The target was a HEAT repeat domain-containing protein from Anabaena variabilis.

Target sequence: GTEAAIPGLLELLKDSESNVRSSAAFALVRIGTEAAIPGLLELLKDSESNVRSSAAFALGNIGTEAAIPGLLELLKDSESNVRSSAAFALVRIGTEAAIPGLLELLKDSESNVRSSAAFALG

Starting nanobody, numbered sequentially along the chain: QVQLQESGGGLVQAGGSLRLSCKASGITVRRHQMTWYRQAPGKERELVALIVLENLTRTVDSVKGRFTISRDNVQNTVYLEMNNLKPEDTAVYYCNAEEYRDRPEYWGQGTQVTVSS

In silico complex, binder last:
């Protein structure tokens, strides 16, 4: 990642366009900077699922326990890609707090979510 | 000793297809975040696609719909299927493995992809 881009990427997390917020969050995945944590936490509640999914990926890559409450909520998200991304992030963080939520995902309507939950628990 | 061995690169005409392989030893691809990166001449290395958990994948927008990452747990191999190749896809492609929790990274030596116009 390019550290010189961090200030600009952080500003883009607040952009009015959802595709820009999502792309900025995804760009921060590789960088893994703690400076992105506050903005990414806000994006876990974003109205657009691609933004929530990208924020979850980025926070999991950072590995911050600060993300655990928001990620636990995303295990119940209406969109399957968000539920899977939250499961991934919680595996990266390594918290037992995720176990009840992951157990619920074993009964998820989408097979990819059920498979991801089983992997995360195994 | 962990090793990642890329193969499948080469010279291809624009619009063509290639399949890159990353054969792993010393780790199990199923239990790692597996990522393809690429580095064009004079550019920084950039993420192309990743696969985690059972089958959760992400790709960068510039290759979405054209590149697909997958893995074969029996052969312990990760693939990058590249279709509708463009000259701007010309780069050395690298395989990367990262453990979920302890975060050690492993890199392959890279395989050259050259797309002629």

All structures and effects reported here were computed, not measured.

The first variant carried L53I in CDR2 and E98D/Y100V/R101I in CDR3. The starting nanobody served as the template, and with no reliable pose on the target, its residues had no assignable contacts. The prediction read as a probable loss in affinity. The variant had no reliable pose either, so the loss could not be traced to any one mutation.

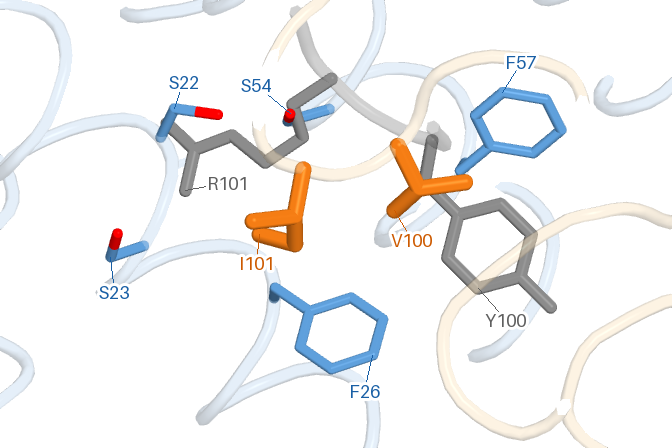
Y100V/R101I near target S22, F26 and F57, with the old binder laid onto the new pose, old side chains in gray, new ones in orange and target residues in blue. Each close-up shows one of several predicted models, with close polar atoms joined by dashes; a bond that most other predictions lack is treated as absent in the text.

R31T replaced a CDR1 arginine, whose partners were unknown, with a short, neutral residue. The mutant was expected to bind less avidly than the template. Its placement remained uncertain and offered no explanation.

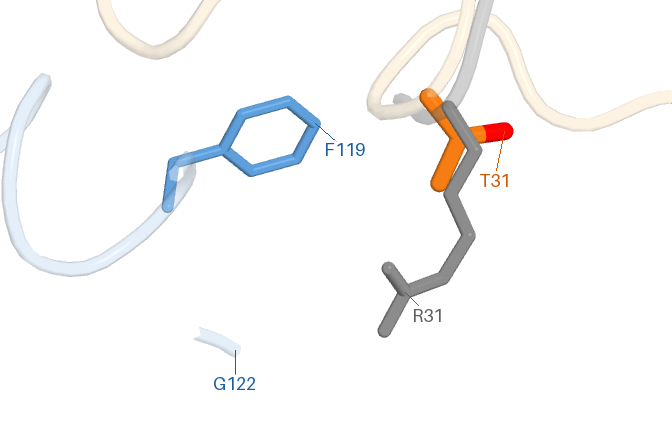
R31T with target F119 and G122.

Q33L/R103Y changed a CDR1 glutamine and a CDR3 arginine, neither with defined contacts. Predicted binding was diminished. The more hydrophobic pair did not settle the nanobody into a pose.

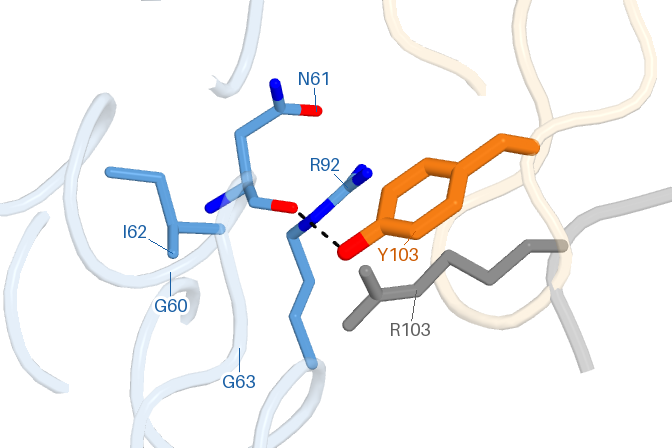
R103Y beside target G60 to G63 and R92.

R103N exchanged the same arginine for a small amide. It left the modelled hold on the target looser, again with no dependable contacts to interpret.

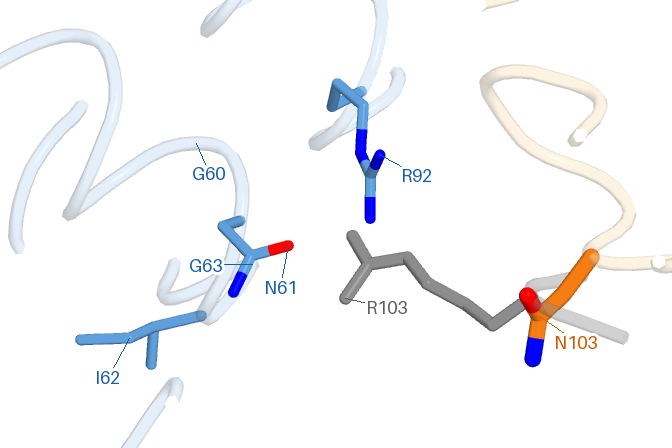
R103N and target N61, I62 and R92.

R103Y was then tried alone. It too was a probable loss in affinity, with the pose unresolved. Neither neutral replacement had matched the arginine, and Q33L was not needed for the tyrosine to fare poorly.

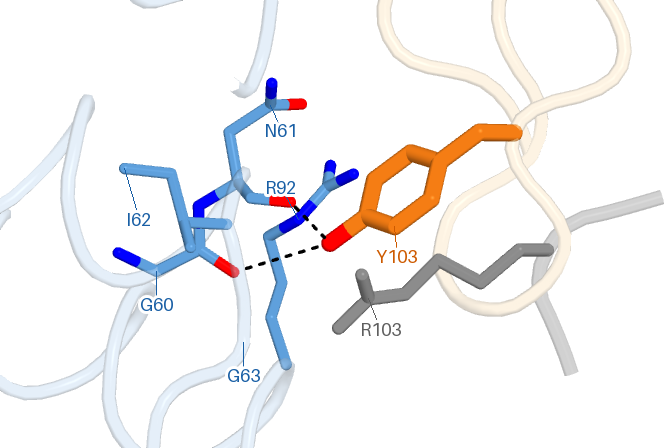
The single mutation R103Y near target N61 and R92.

R58N shortened a CDR2 arginine with no established partners and removed its charge. This mutant was predicted to bind less well than the template, and it still lacked a clear binding site.

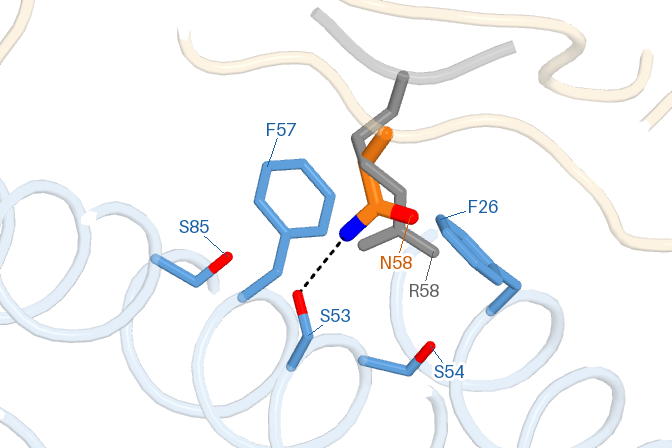
R58N with target F26, S53 and F57.

Q33D put an acid in place of the CDR1 glutamine, whose contacts were still undefined. Computed binding was diminished, and no trustworthy pose emerged to show why. The starting sequence remained the template.

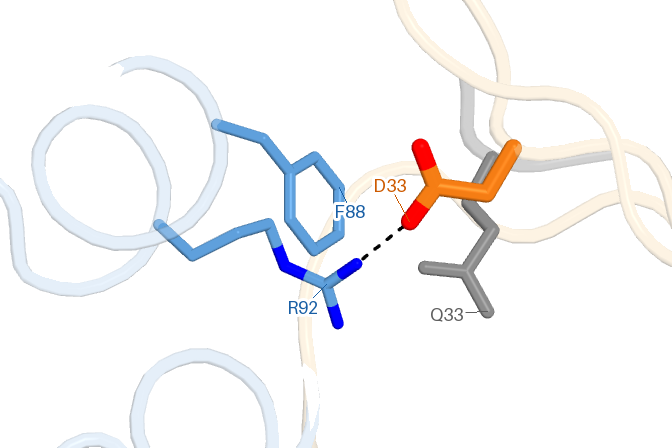
Q33D near target F88 and R92.

R58F returned to the CDR2 arginine, this time with an aromatic ring. It tightened the predicted hold and became the template. A credible pose appeared, with binder F58 lying against target F26, S53 and F57. Since asparagine had not helped here, the gain probably came from laying a ring on the target's exposed phenylalanines, and not simply from removing a charge.

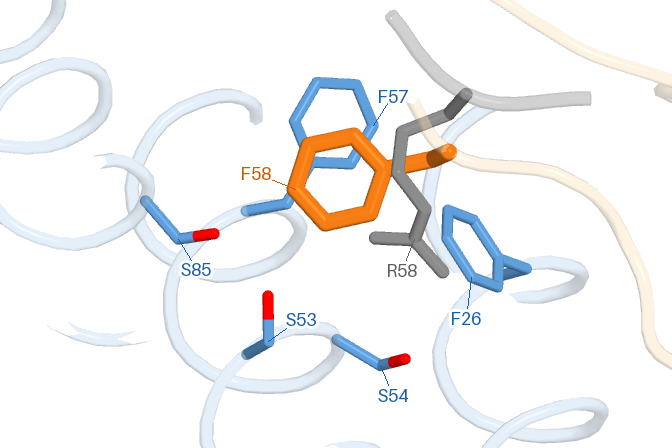
R58F among target F26, S53, F57 and S85.

L50A/E54G trimmed two CDR2 side chains: L50 had rested on target F57, and E54 on target S115. The result was a probable gain in affinity, and both were carried forward. A50 still touched F57, while G54 only grazed target S115, S116 and F119. Elsewhere, binder L47 reached F57, and binder Q33 gained a hydrogen bond to target N61 and contact with F88. Less bulk may have let the surfaces sit closer, though the two mutations were not separated.

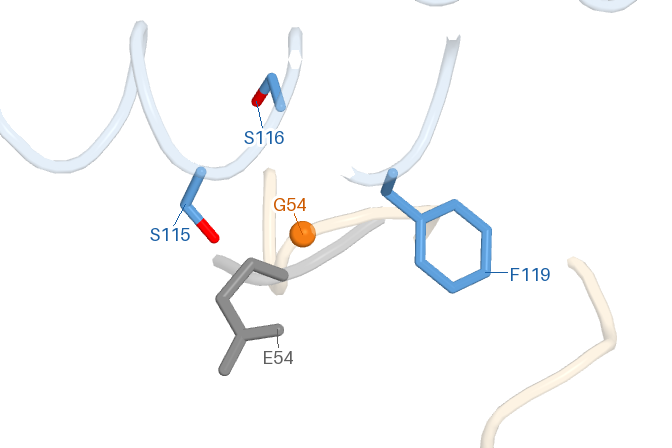
E54G beside target S115, S116 and F119.

A50V added a branched side chain where the alanine met target F57. The mutant was expected to bind far less avidly than the template. V50 touched both target F26 and F57, and binder R31 reached F119, but binder L47, F58 and D61 lost their contacts with target F57, S85 and N19, respectively. The valine seemed to act as a wedge, gaining a contact at its neighbors' expense.

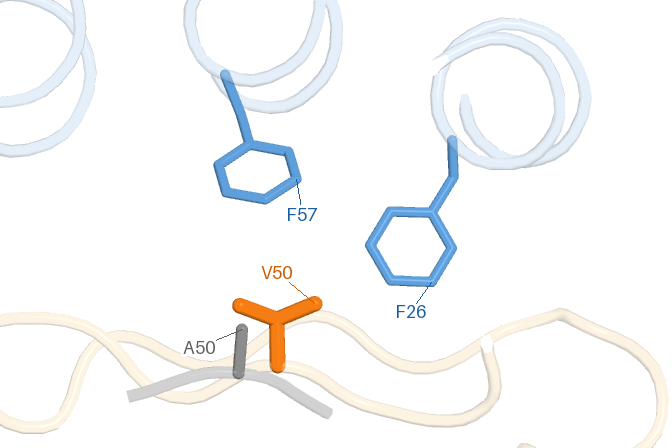
A50V against target F26 and F57.

H32Y/A50L/D102G/P104E restored the leucine over target F57 and changed three residues that had no steady contact. Predicted binding was diminished. L50 touched target F26 and F57, while the other three stayed off the target. Binder R31 reached F119 and binder D61 hydrogen-bonded to S23, but the Q33 and L47 contacts gained with L50A/E54G disappeared. This fitted a preference for a small residue at binder position 50, although the other mutations could have contributed.

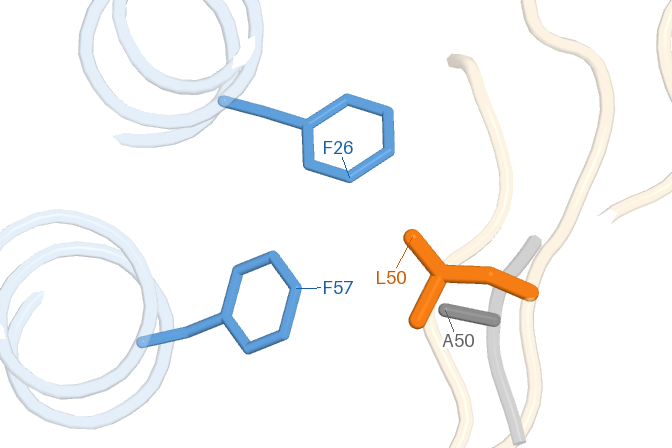
A50L with target F26 and F57.

R101K swapped one basic residue for another at a CDR3 position that brushed target V91 and G94. The modelled hold was about as it had been, and the template was retained. K101 only skimmed V91, and binder L56 picked up target N81. With so little contact at position 101, a conservative change probably had little to disturb.

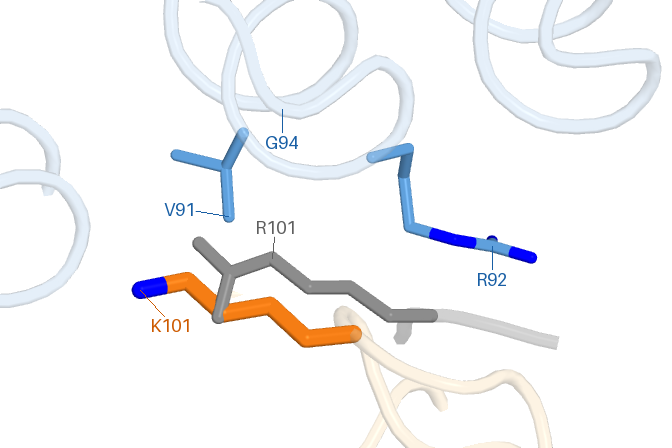
R101K near target V91, R92 and G94.

L53F enlarged a CDR2 leucine that sat against target F88, S116 and F119. The prediction was a large gain in affinity, and this became the template. Binder F53 kept those contacts and extended to target V91 and A120. Binder R101 also settled onto V91 and hydrogen-bonded to the backbone of A120. The ring apparently filled a hydrophobic patch that leucine had only partly covered.

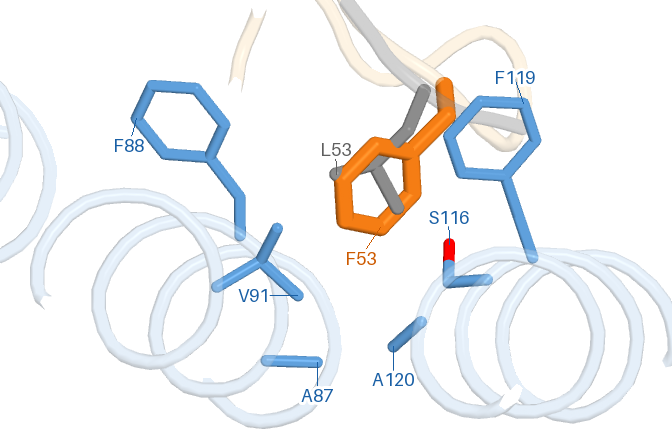
L53F among target A87, F88, V91, S116, F119 and A120.

H32Y/E99P/D102S/P104E changed E99, which lightly touched target R92, and three residues with no steady contact. The mutant was expected to bind more avidly than the template, and all four mutations were kept. The backbone of S102 hydrogen-bonded to R92, and binder F53 added target A87. P99 remained marginal, and Y32 and E104 made no lasting contact. A better-shaped CDR3 was a plausible cause, but no single mutation could be credited.

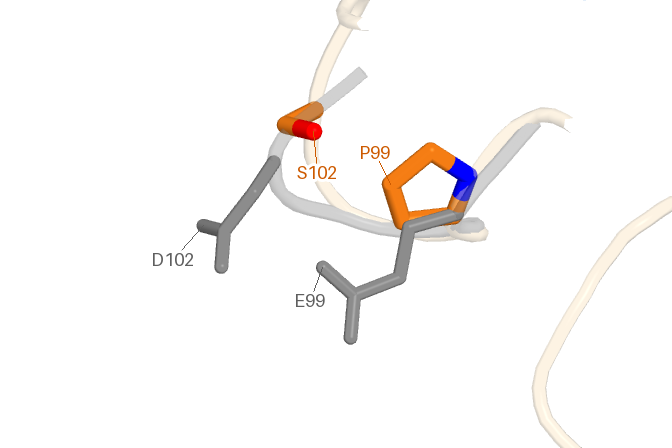
E99P/D102S, with no target residue close enough to be drawn.

Y100W enlarged a CDR3 tyrosine that lay against target F88, R92 and F119 and hydrogen-bonded to R92 through its backbone. Computed binding was diminished. W100 kept that bond and both phenylalanine contacts, but traded packing on R92 for V91. Binder F53 lost target A87, and binder L56 lost N81. The wider ring probably fitted less well and shifted the nearby CDR2.

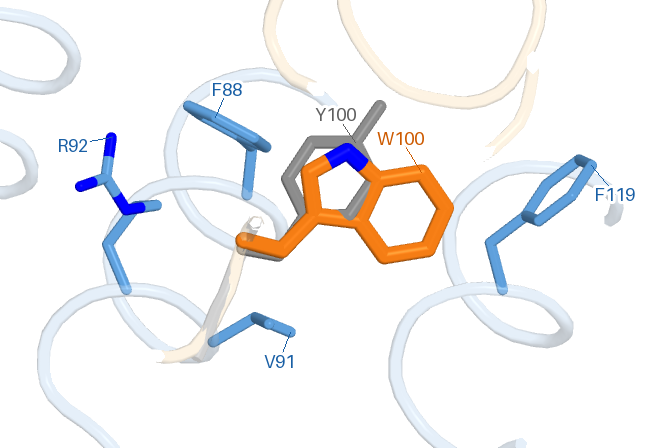
Y100W with target F88, V91, R92 and F119.

R30F/Q33R/P99S/E105D altered four binder positions. Binder R30 had grazed target F119, and P99 had grazed R92. Q33 had lain on target F57 and F88 while hydrogen-bonding to N61 and R92, and E105 had formed a salt bridge with the target's own R30. The predicted hold became far looser, and the pose was no longer reliable. An arginine at position 33 may have been repelled by target R92, and the shorter D105 may have missed its partner, but neither idea was tested alone.

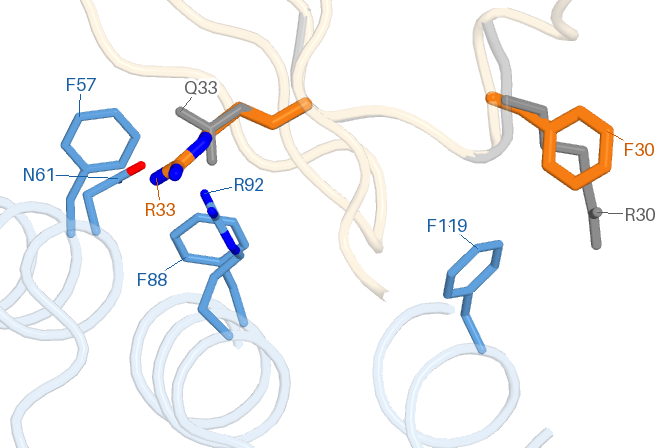
Q33R/R30F near target F57, N61, F88, R92 and F119, with the variant laid onto the earlier design's pose.

L56Y replaced a CDR2 leucine nestled against target N81, S84 and S85. This read as a probable large loss in affinity. Y56 hydrogen-bonded to S84 and touched F88 in place of S85, and binder R31, V52 and F53 made new contacts. However, binder Q33 lost target F88, L47 lost F57 and F53 lost A87. The tyrosine was likely too large for this spot, rearranging the interface at a cost its hydrogen bond could not repay.

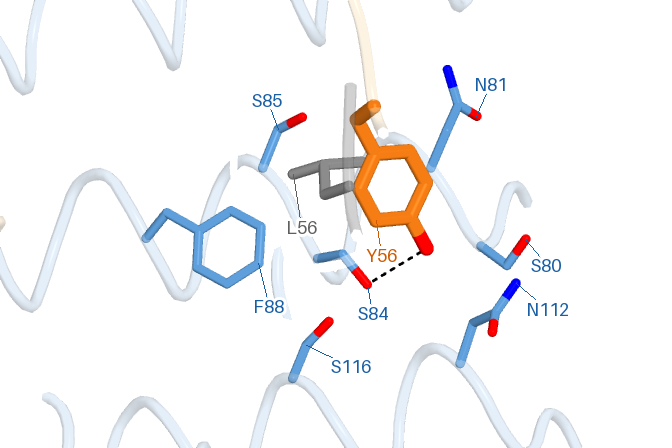
L56Y beside target N81, S84, S85 and F88.

Y100K/S102T changed the tyrosine lying on target F88, R92 and F119, along with the serine whose backbone bonded to R92. The mutant was predicted to bind far less avidly than the template. K100 kept its backbone bond to R92, touched V91 and bonded to the backbone of target F119 and G122, but the tyrosine's packing was gone. T102 lost the bond to R92, and binder F53 and L56 shed contacts. Losing the ring and placing a positive charge near R92 were plausible causes, though the threonine may have shared responsibility.

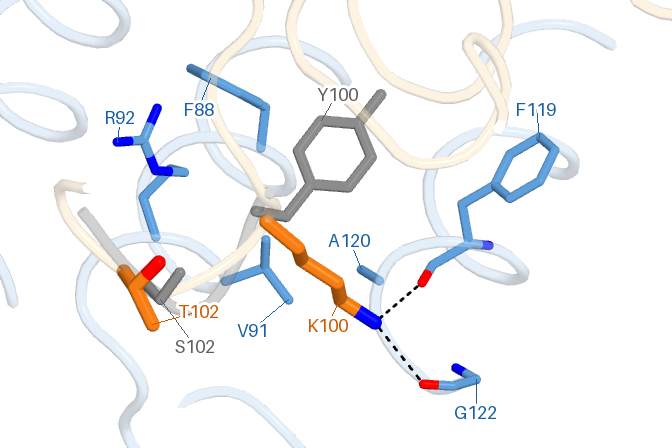
Y100K/S102T with target F88, V91, R92, F119 and G122.

E98F replaced the CDR3 glutamate that formed a salt bridge with target R92. Predicted binding was diminished. F98 lay against R92, and the backbones of F98 and P99 hydrogen-bonded to it, but binder Y100 lost both its bond and its packing there, and F53 lost target A87. The arginine appeared better served by an opposite charge than by another ring.

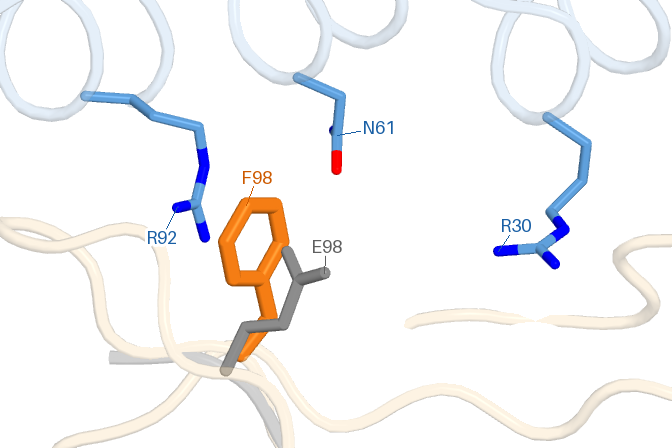
E98F near target R30, N61 and R92.

The best design overall carried H32Y/L50A/L53F/E54G/R58F/E99P/D102S/P104E. It had a confidently modelled interface and was predicted to bind far better than the starting nanobody.

Final sequence: QVQLQESGGGLVQAGGSLRLSCKASGITVRRYQMTWYRQAPGKERELVAAIVFGNLTFTVDSVKGRFTISRDNVQNTVYLEMNNLKPEDTAVYYCNAEPYRSREEYWGQGTQVTVSS

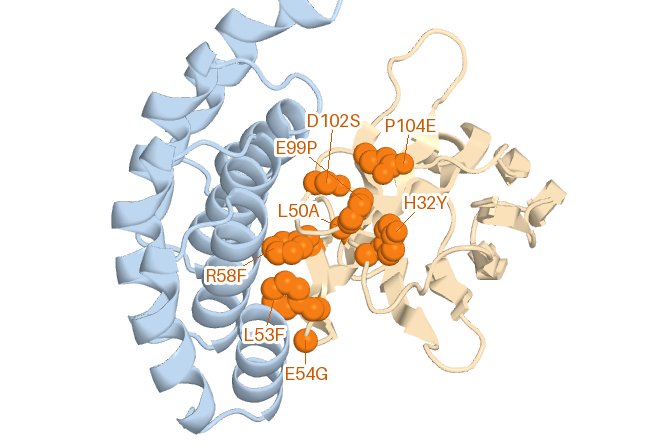
The whole final complex, with the target in pale blue, the binder in pale orange and side chains that differ from the start as orange spheres.

The predictions favored covering the phenylalanines exposed on the target's helices with well-fitted hydrophobic side chains. The clearest single gains came from phenylalanine at binder position 58, over target F26 and F57, and at position 53, among target F88, V91, F119 and A120. Tyrosine suited position 100, against target F88, R92 and F119. Other positions favored less bulk: alanine at 50 over target F57, and leucine at 56 against target N81, S84 and S85. Binder L47, V52 and V60 completed this surface, though they were never varied.

The polar contacts centered on target R92. It paired with binder E98 and took hydrogen bonds from Q33 and the backbones of Y100 and S102. Binder R103 bonded to the backbone of target G60, N61 and R92 despite the nearby like charge. Binder E105 and Y37 met target R30, and binder D61 bonded to target S23.

The predictions argued against enlarging binder positions 50, 56 or 100 and against giving up the acid at 98. Less certainly, they disfavored positive charges at 33 or 100, next to target R92. A new contact or hydrogen bond tended not to raise predicted affinity when it displaced the packing around it.